# Nanobody design against a tetratricopeptide repeat protein from Oscillatoriophycideae

Target sequence: MAACNNAETLAPNDLNIKDSRGLVRALTGDNKGAIEDFQAFIQGTNNREAEERRQSWINDLENNQNPFTSEELDKLKKESESN

Starting nanobody (VHH), numbered sequentially along the chain: QVQLQESGGGLVQAGGSLRLSCAASAAIFKLKVLGWYRQAPGKERAAAAAADRGGVTYAADSVKGRFTISRDNAKNTVYLQMNSLKPEDTAVYYCAALSSGDSPSLYWGQGTQVTVSS

Co-folded model of the target and the binder:
Amino acid sequence: MAACNNAETLAPNDLNIKDSRGLVRALTGDNKGAIEDFQAFIQGTNNREAEERRQSWINDLENNQNPFTSEELDKLKKESESN
Amino acid sequence: QVQLQESGGGLVQAGGSLRLSCAASAAIFKLKVLGWYRQAPGKERAAAAAADRGGVTYAADSVKGRFTISRDNAKNTVYLQMNSLKPEDTAVYYCAALSSGDSPSLYWGQGTQVTVSS
């Protein structure tokens, strides 16, 4: 299957907007929309850890699994509190 | 360090309404997405509704048309208006703030109980 080619690099604010929309879409049950937004973030980011995290979320969503379990949410909360 | 504080929960009969409030610190209120999660007994925490900084709103299918999220930027407060409440809406409701990017963050409060009796 041919990959969609997004030749334009998204601006940093546009990547953050896509990523934020992806989070909200996943959290409210729009799995397809979330995957699309996270894939766009992955293509534009230079941060391997951020890329790997979104890929993990995409994998769960593709398997009809919720990546935002209570454990994942608690992990994100602790990361926010720790810097 | 209290960054989000929920209020407005309580006991209400089916078909009734409640309005939840979430006061946020100025720093947290500026995050990209503010929303409400809920956790029913024995279930995972799930998002109910959210709003981005531009005022675009999102809602889970189970509450769409019944719950309305709004923001008051002058008071650094987000609201959840819950109408046509059903017993299955019984849960602890958490206000949450999300930051995206390379290091995403999630902040939420202590929760407020909503109980809908039949």

All structures and effects described here came from computational prediction and may not reflect real binding.

Step 1. Against the parent, at this point the starting nanobody, Y107E was predicted to leave binding about the same. It replaced an aromatic ring in CDR3 with an acidic side chain. Neither version had a reliable placement on the target, so there were no contacts to compare. The parent was kept.

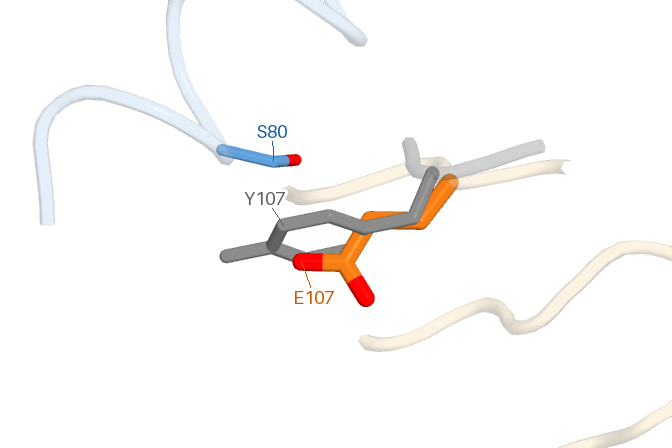
Binder substitution Y107E near target S80, with the old side chain in gray, the new one in orange and target residues in blue. Each close-up shows one of several predicted models, with close polar atoms joined by dashes; some don't hold up in repeat predictions, and the text doesn't count them.

Step 2. S100K was predicted to give a poorer binder than the parent. A small hydroxyl side chain in CDR3 became a long, positively charged one. The complex remained uncertain, so no particular contact could be blamed, and the lysine was dropped.

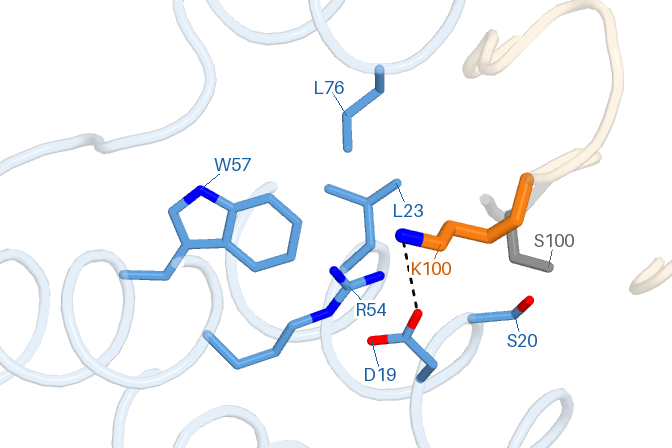
S100K, with the old binder laid onto the new pose, among target D19, S20, L23, R54, W57 and L76.

Step 3. The Y58A variant was expected to bind about as strongly as the parent. Trimming this CDR2 tyrosine to a methyl group had no evident cost, but the binder still lacked a well-defined position on the target. The substitution was not retained.

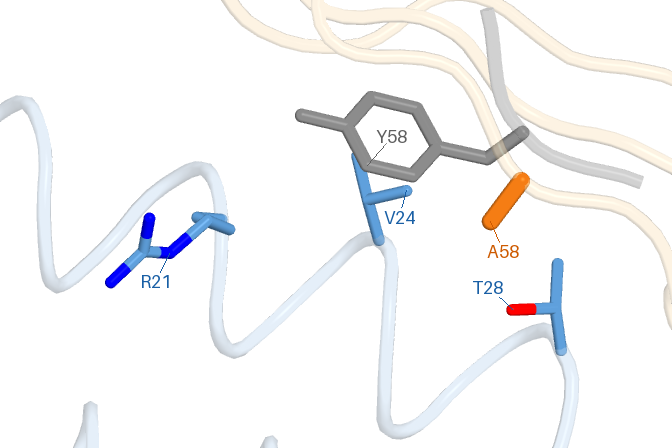
Y58A beside target R21, V24 and T28.

Step 4. Adding V33H/D102S/Y107S to the binder was expected to weaken binding. The set put a polar ring in CDR1 and removed a negative charge and an aromatic ring from CDR3. With no trustworthy complex before or after, the decline had no structural explanation, and the set was discarded.

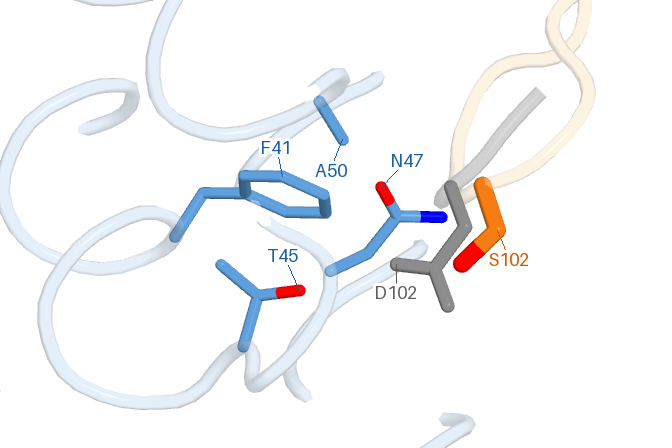
D102S with target F41, T45, N47 and A50.

Step 5. Compared with the parent, K32N/R53P/L106V left predicted binding essentially unchanged. The binder lost positive charges in CDR1 and CDR2, and a hydrophobic side chain in CDR3 became shorter. Its placement stayed unresolved, and none of these substitutions was carried forward.

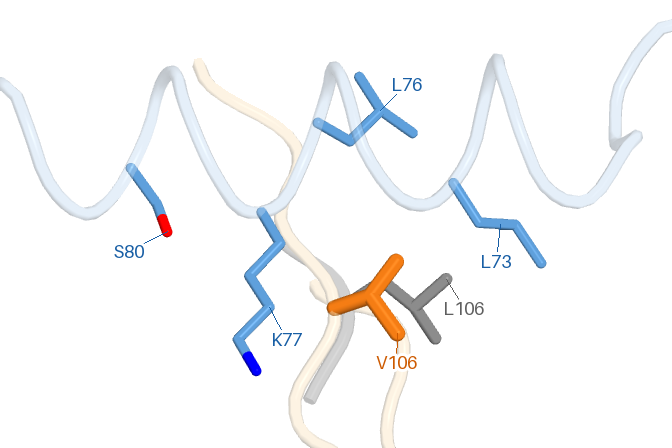
L106V with target L73, L76, K77 and S80.

Step 6. With G101S/S105T/Y107V, the nanobody was modelled as a poorer binder than the parent. Replacing a glycine and adding β-branched residues may have restricted the shapes open to CDR3, although there were no dependable contacts to test that idea against. The parent stayed in place.

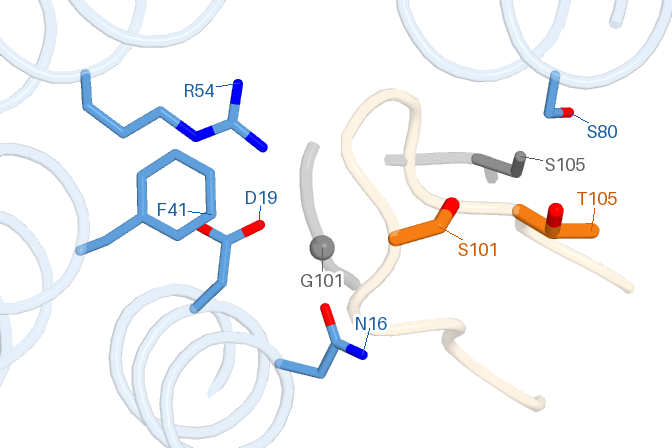
G101S and S105T with target N16, D19, F41, R54 and S80.

Step 7. The L98V variant was predicted to bind less strongly. Valine kept this CDR3 position hydrophobic but shortened its reach and moved the branch closer to the backbone. The binding mode was again too uncertain to show why that mattered, and the leucine was kept.

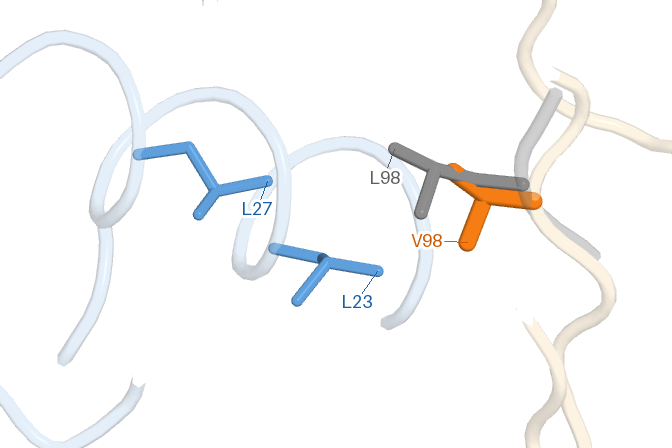
L98V next to target L23 and L27.

Step 8. Adding V56F/Y58R/S105R was predicted to make binding far tighter, and the binder now had a well-defined position on the target. In CDR2, F56 lay against R21, V24 and R25 of a target helix, where a ring could cover both the valine and the aliphatic stems of the arginines. Binder R58 hydrogen bonded to target T28, including its backbone, and rested against T28 and D30. A long hydrogen-bond donor plausibly suited this helix end and the acidic loop after it. In CDR3, R105 touched target S80. The gain could not be divided among the three substitutions, and together they became the new parent.

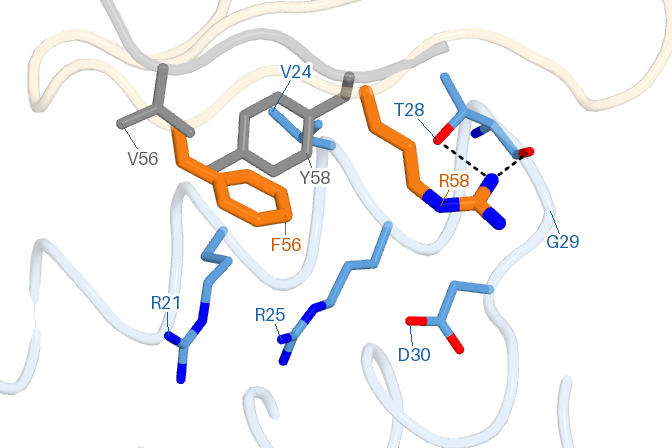
Y58R and V56F with target R21, V24, R25, T28, G29 and D30.

Step 9. Against that parent, D52T was predicted to improve binding. The CDR2 aspartate had touched and hydrogen bonded to target S20. Threonine gave up the bond but contacted both S20 and V24, suggesting that a small, uncharged side chain with a methyl group better suited this partly hydrophobic spot. Elsewhere, binder Y37 met target L27, and binder S100 gained hydrogen bonds to target S20 and the N16 backbone, while binder D102 lost its bond to target N47. The variant became the parent.

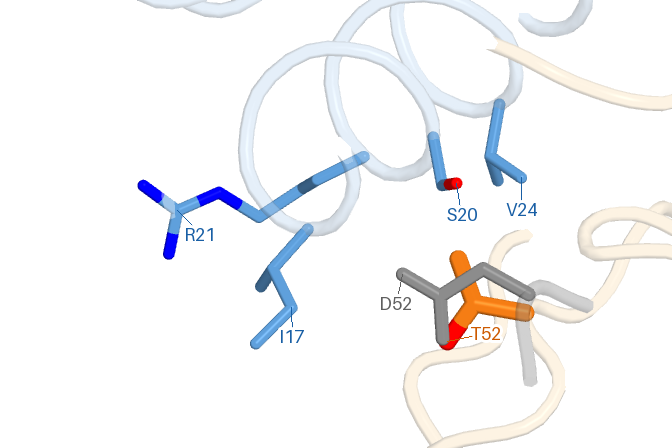
D52T with target I17, S20, R21 and V24.

Step 10. A50S/T52F/L106R gave a binder predicted to be far poorer than the parent, and the complex could no longer be placed reliably. Binder A50 and T52 had both sat against target V24. Binder L106 had nestled among target L73, L76 and K77, with a backbone hydrogen bond to S80. A hydroxyl beside the valine, a bulky ring in place of threonine or a charge among the leucines could each have been responsible. The set was rejected.

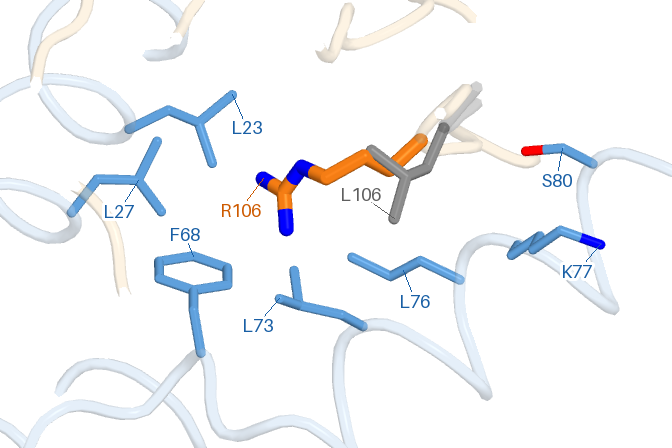
L106R, with the variant laid onto the earlier design's pose, among target L23, L27, F68, L73, L76, K77 and S80.

Step 11. The A51V/A59V/R105D variant was expected to bind much less strongly. Like the alanines before them, binder V51 and V59 only grazed target V24 and T28, respectively. The charge reversal at binder position 105 exchanged contact with target S80 for K78. Binder S100 lost its hold on target N16, D19 and S20, while binder K32 formed a salt bridge with target D19 but also approached the like-charged R54. The new contacts apparently did not make up for the disturbance of CDR3, and the parent was kept.

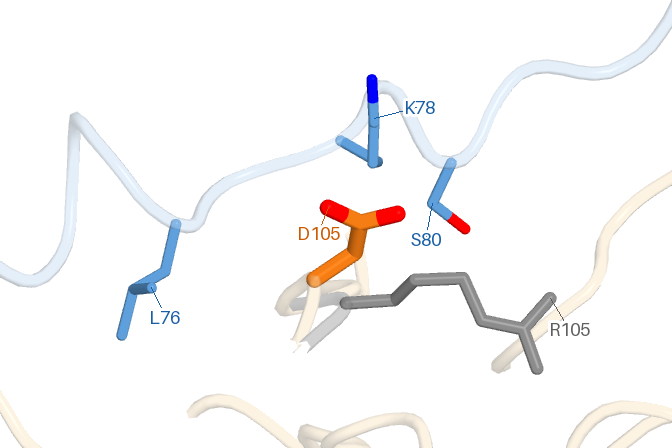
R105D with target L76, K78 and S80.

Step 12. Adding F56M/R58V/Y107I was expected to make binding far weaker, and it left the binder without a credible placement. Methionine removed the ring that had covered target R21, V24 and R25, and valine could not reproduce the arginine's hydrogen bonds to target T28. Binder Y107 had made no consistent contact, so the CDR2 substitutions were the likelier cause, though neither was tested alone. All were discarded.

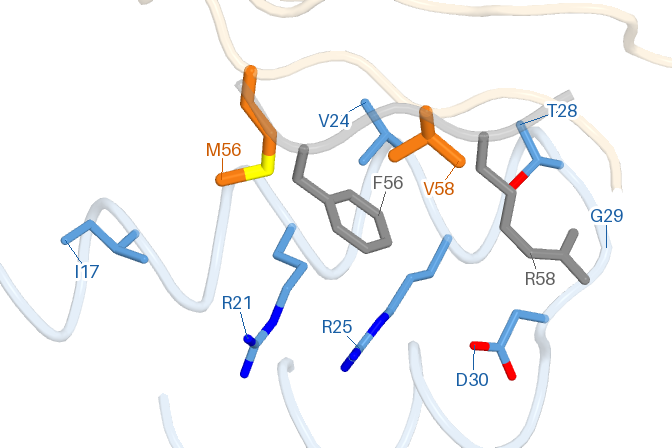
R58V and F56M with target I17, R21, V24, R25, T28, G29 and D30.

Step 13. Relative to the parent, T52L was predicted to give a far poorer binder. Leucine kept the contacts with target S20 and V24 and added R21, but the surrounding interface shifted. Binder R58 lost its bond to the target T28 backbone, L98 lost target L23, and S100 lost its bond to the target N16 backbone. New contacts, such as binder K32 with target S20, evidently did not compensate. The position seemed to have room only for a compact side chain, and threonine stayed.

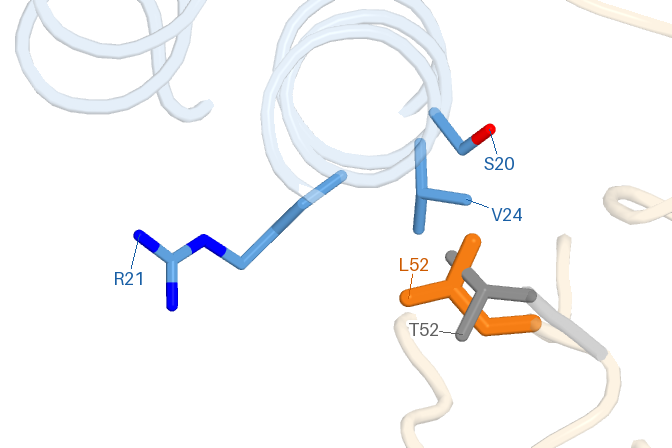
T52L with target S20, R21 and V24.

Step 14. With A50I/S99G/G101S, the nanobody was modelled as a much poorer binder than the parent. Binder I50 reached target T28 as well as V24, while G99 lost the serine's faint contact with target L23. Binder G101 had made backbone hydrogen bonds to target D19 and R54, but serine only brushed that area. Binder V33 also lost target S20, and S100 lost target N16 and D19. Glycine may have been needed to bring the loop close, although the larger residue at position 50 could also have displaced the binder. The set was dropped.

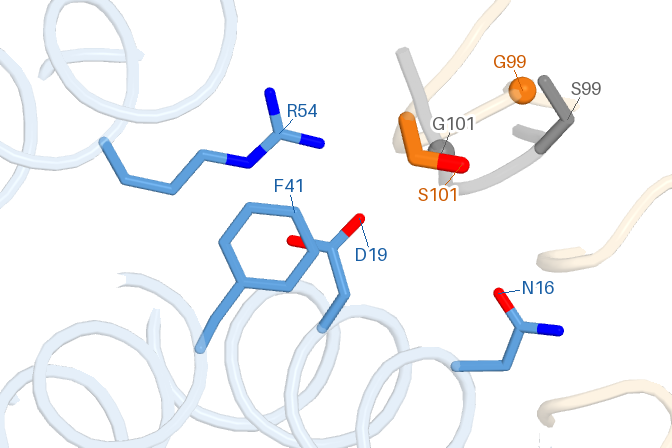
G101S and S99G with target N16, D19, F41 and R54.

Step 15. The V33L/G101D/D102N variant was predicted to bind far less strongly. Binder L33 kept target L23 and V24 but lost S20. Binder D101 made no lasting contact, forfeiting the glycine's bonds to target D19 and R54. Binder D102 had bonded to target T45 and touched N47 and A50, whereas N102 made a backbone hydrogen bond to target R53. Binder S100 and K32 rearranged as in step 11. The result again suggested a need for glycine at position 101, without isolating it, and the parent was retained.

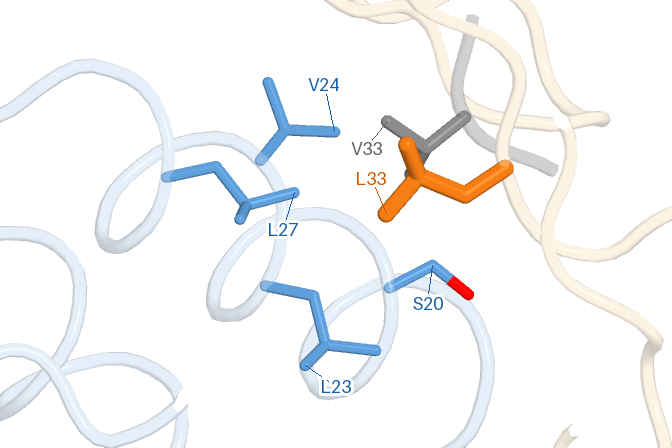
V33L with target S20, L23, V24 and L27.

Step 16. Adding R53P/G54D/S103Y to the binder was predicted to tighten binding. In CDR2, position 53 had no regular contact as either arginine or proline, and D54 only just reached target I17. In CDR3, tyrosine spanned a gap that serine had not, hydrogen bonding to target N47. Binder Y107 also gained contact with target S80, while L106 lost target K77. The longer reach of tyrosine or a stiffer CDR2 might have helped, but the effects were not separated. All three substitutions entered the parent.

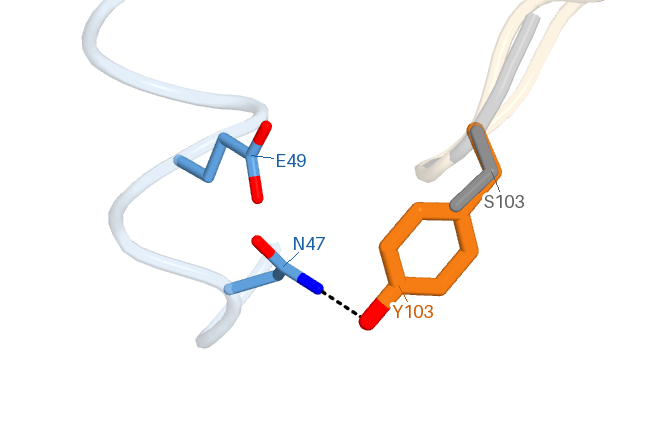
S103Y with target N47 and E49.

Step 17. Against the updated parent, S100L was predicted to make a better binder. Serine had touched target D19 and S20 and hydrogen bonded to S20. Leucine kept the D19 contact and reached target L23, F38 and W57, apparently filling a hydrophobic pocket between helices. Such a pocket would also be a poor match for the charged lysine of step 2, though that was tried in a different parent. Binder D102 lost target T45 and A50, and Y103 traded its bond to target N47 for contact with N83. Binder P104 gained target E79, and the L106 backbone bonded to target K77. The leucine was carried forward.

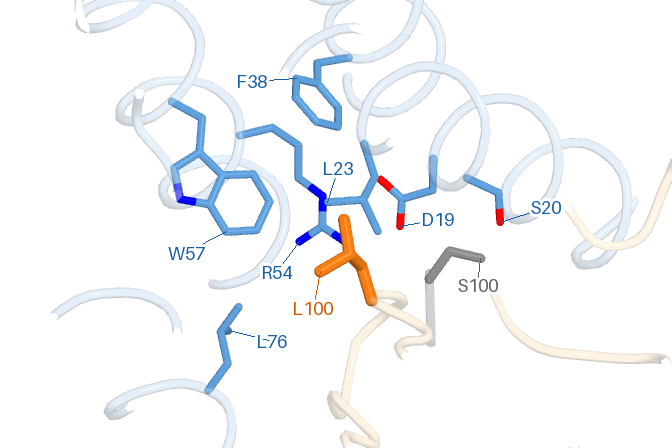
S100L among target D19, S20, L23, F38, R54, W57 and L76.

Step 18. P104Y gave a binder expected to be far poorer than the parent. The CDR3 proline had rested on target L76 and E79, and tyrosine kept L76 but touched R54 instead of E79. Backbone hydrogen bonds were lost on both sides of it, from binder G101 to target D19 and from binder L106 to target K77. This suggested that the compact, rigid proline held the loop in a shape that presented its backbone to the target. The proline was kept.

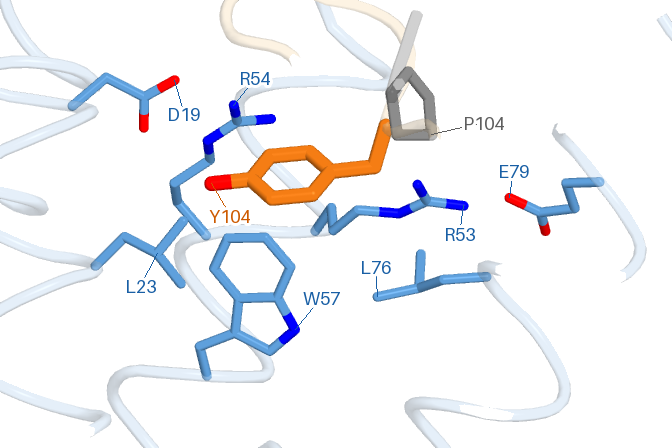
P104Y with target D19, L23, R53, R54, W57, L76 and E79.

Step 19. The A50L/R58S/A59R variant was predicted to bind much less strongly. Binder L50 added target L27 to its V24 contact, and R59 remained only marginally in touch with target T28. Binder S58 still hydrogen bonded to T28 but no longer reached that residue's backbone or target D30. Binder V33 and Y37 lost target L23 and L27, respectively, and G101 lost its bond to target D19. Crowding at position 50, the shorter reach at 58, or both may have loosened the interface. The set was rejected.

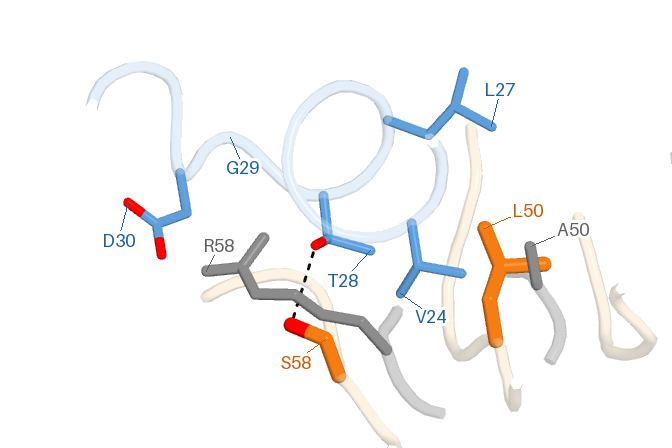
R58S and A50L with target V24, L27, T28, G29 and D30.

The best design overall was the parent from step 17, carrying D52T/R53P/G54D/V56F/Y58R/S100L/S103Y/S105R. It had a confidently modelled interface and was predicted to bind far better than the starting nanobody.

Final sequence: QVQLQESGGGLVQAGGSLRLSCAASAAIFKLKVLGWYRQAPGKERAAAAAATPDGFTRAADSVKGRFTISRDNAKNTVYLQMNSLKPEDTAVYYCAALSLGDYPRLYWGQGTQVTVSS

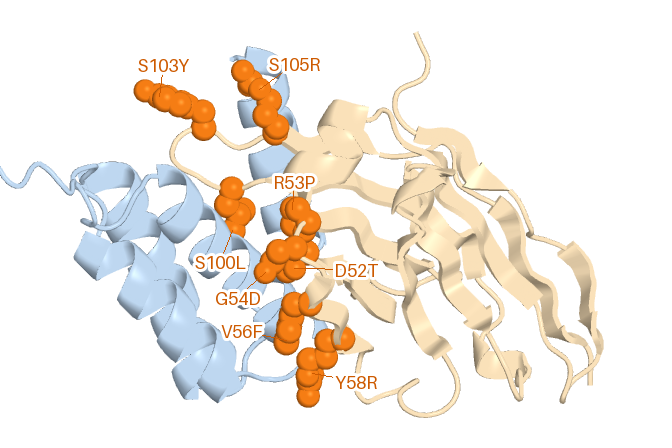
The whole final complex, with the target in pale blue, the binder in pale orange and the side chains that differ from the start as orange spheres.

For this target, the predictions favored close coverage of the helix face running from S20 to T28. The binder supplied small side chains at V33, A50 and T52 around target V24, an aromatic ring at F56 across target R21, V24 and R25, and a long hydrogen-bond donor at R58 for target T28. Binder L98 met target L23, and framework residues Y37 and A47 met target L27.

In CDR3, the predictions favored a hydrophobic side chain at position 100 for the target's L23, F38 and W57 pocket, and a loop able to make backbone hydrogen bonds. These ran from binder G101 to target D19 and R54, and from binder L106 to target K77 and S80, with P104 apparently shaping the loop between them. Binder P104 and L106 covered target L76, and framework Y37 and W108 covered target L73. Around the rim, binder E44 and R45 bonded to target S70, D102 bonded to target N47, and Y103 and R105 touched target N83. Single substitutions gave the clearest support for T52, L100 and P104.

The predictions argued most directly against leucine at binder position 52 and tyrosine at 104. Less certainly, because the substitutions came in groups, they disfavored replacing A50, G101, F56 or R58, or putting a charge at 106. Larger side chains that gained a local contact while costing backbone hydrogen bonds elsewhere repeatedly came with weaker predicted binding.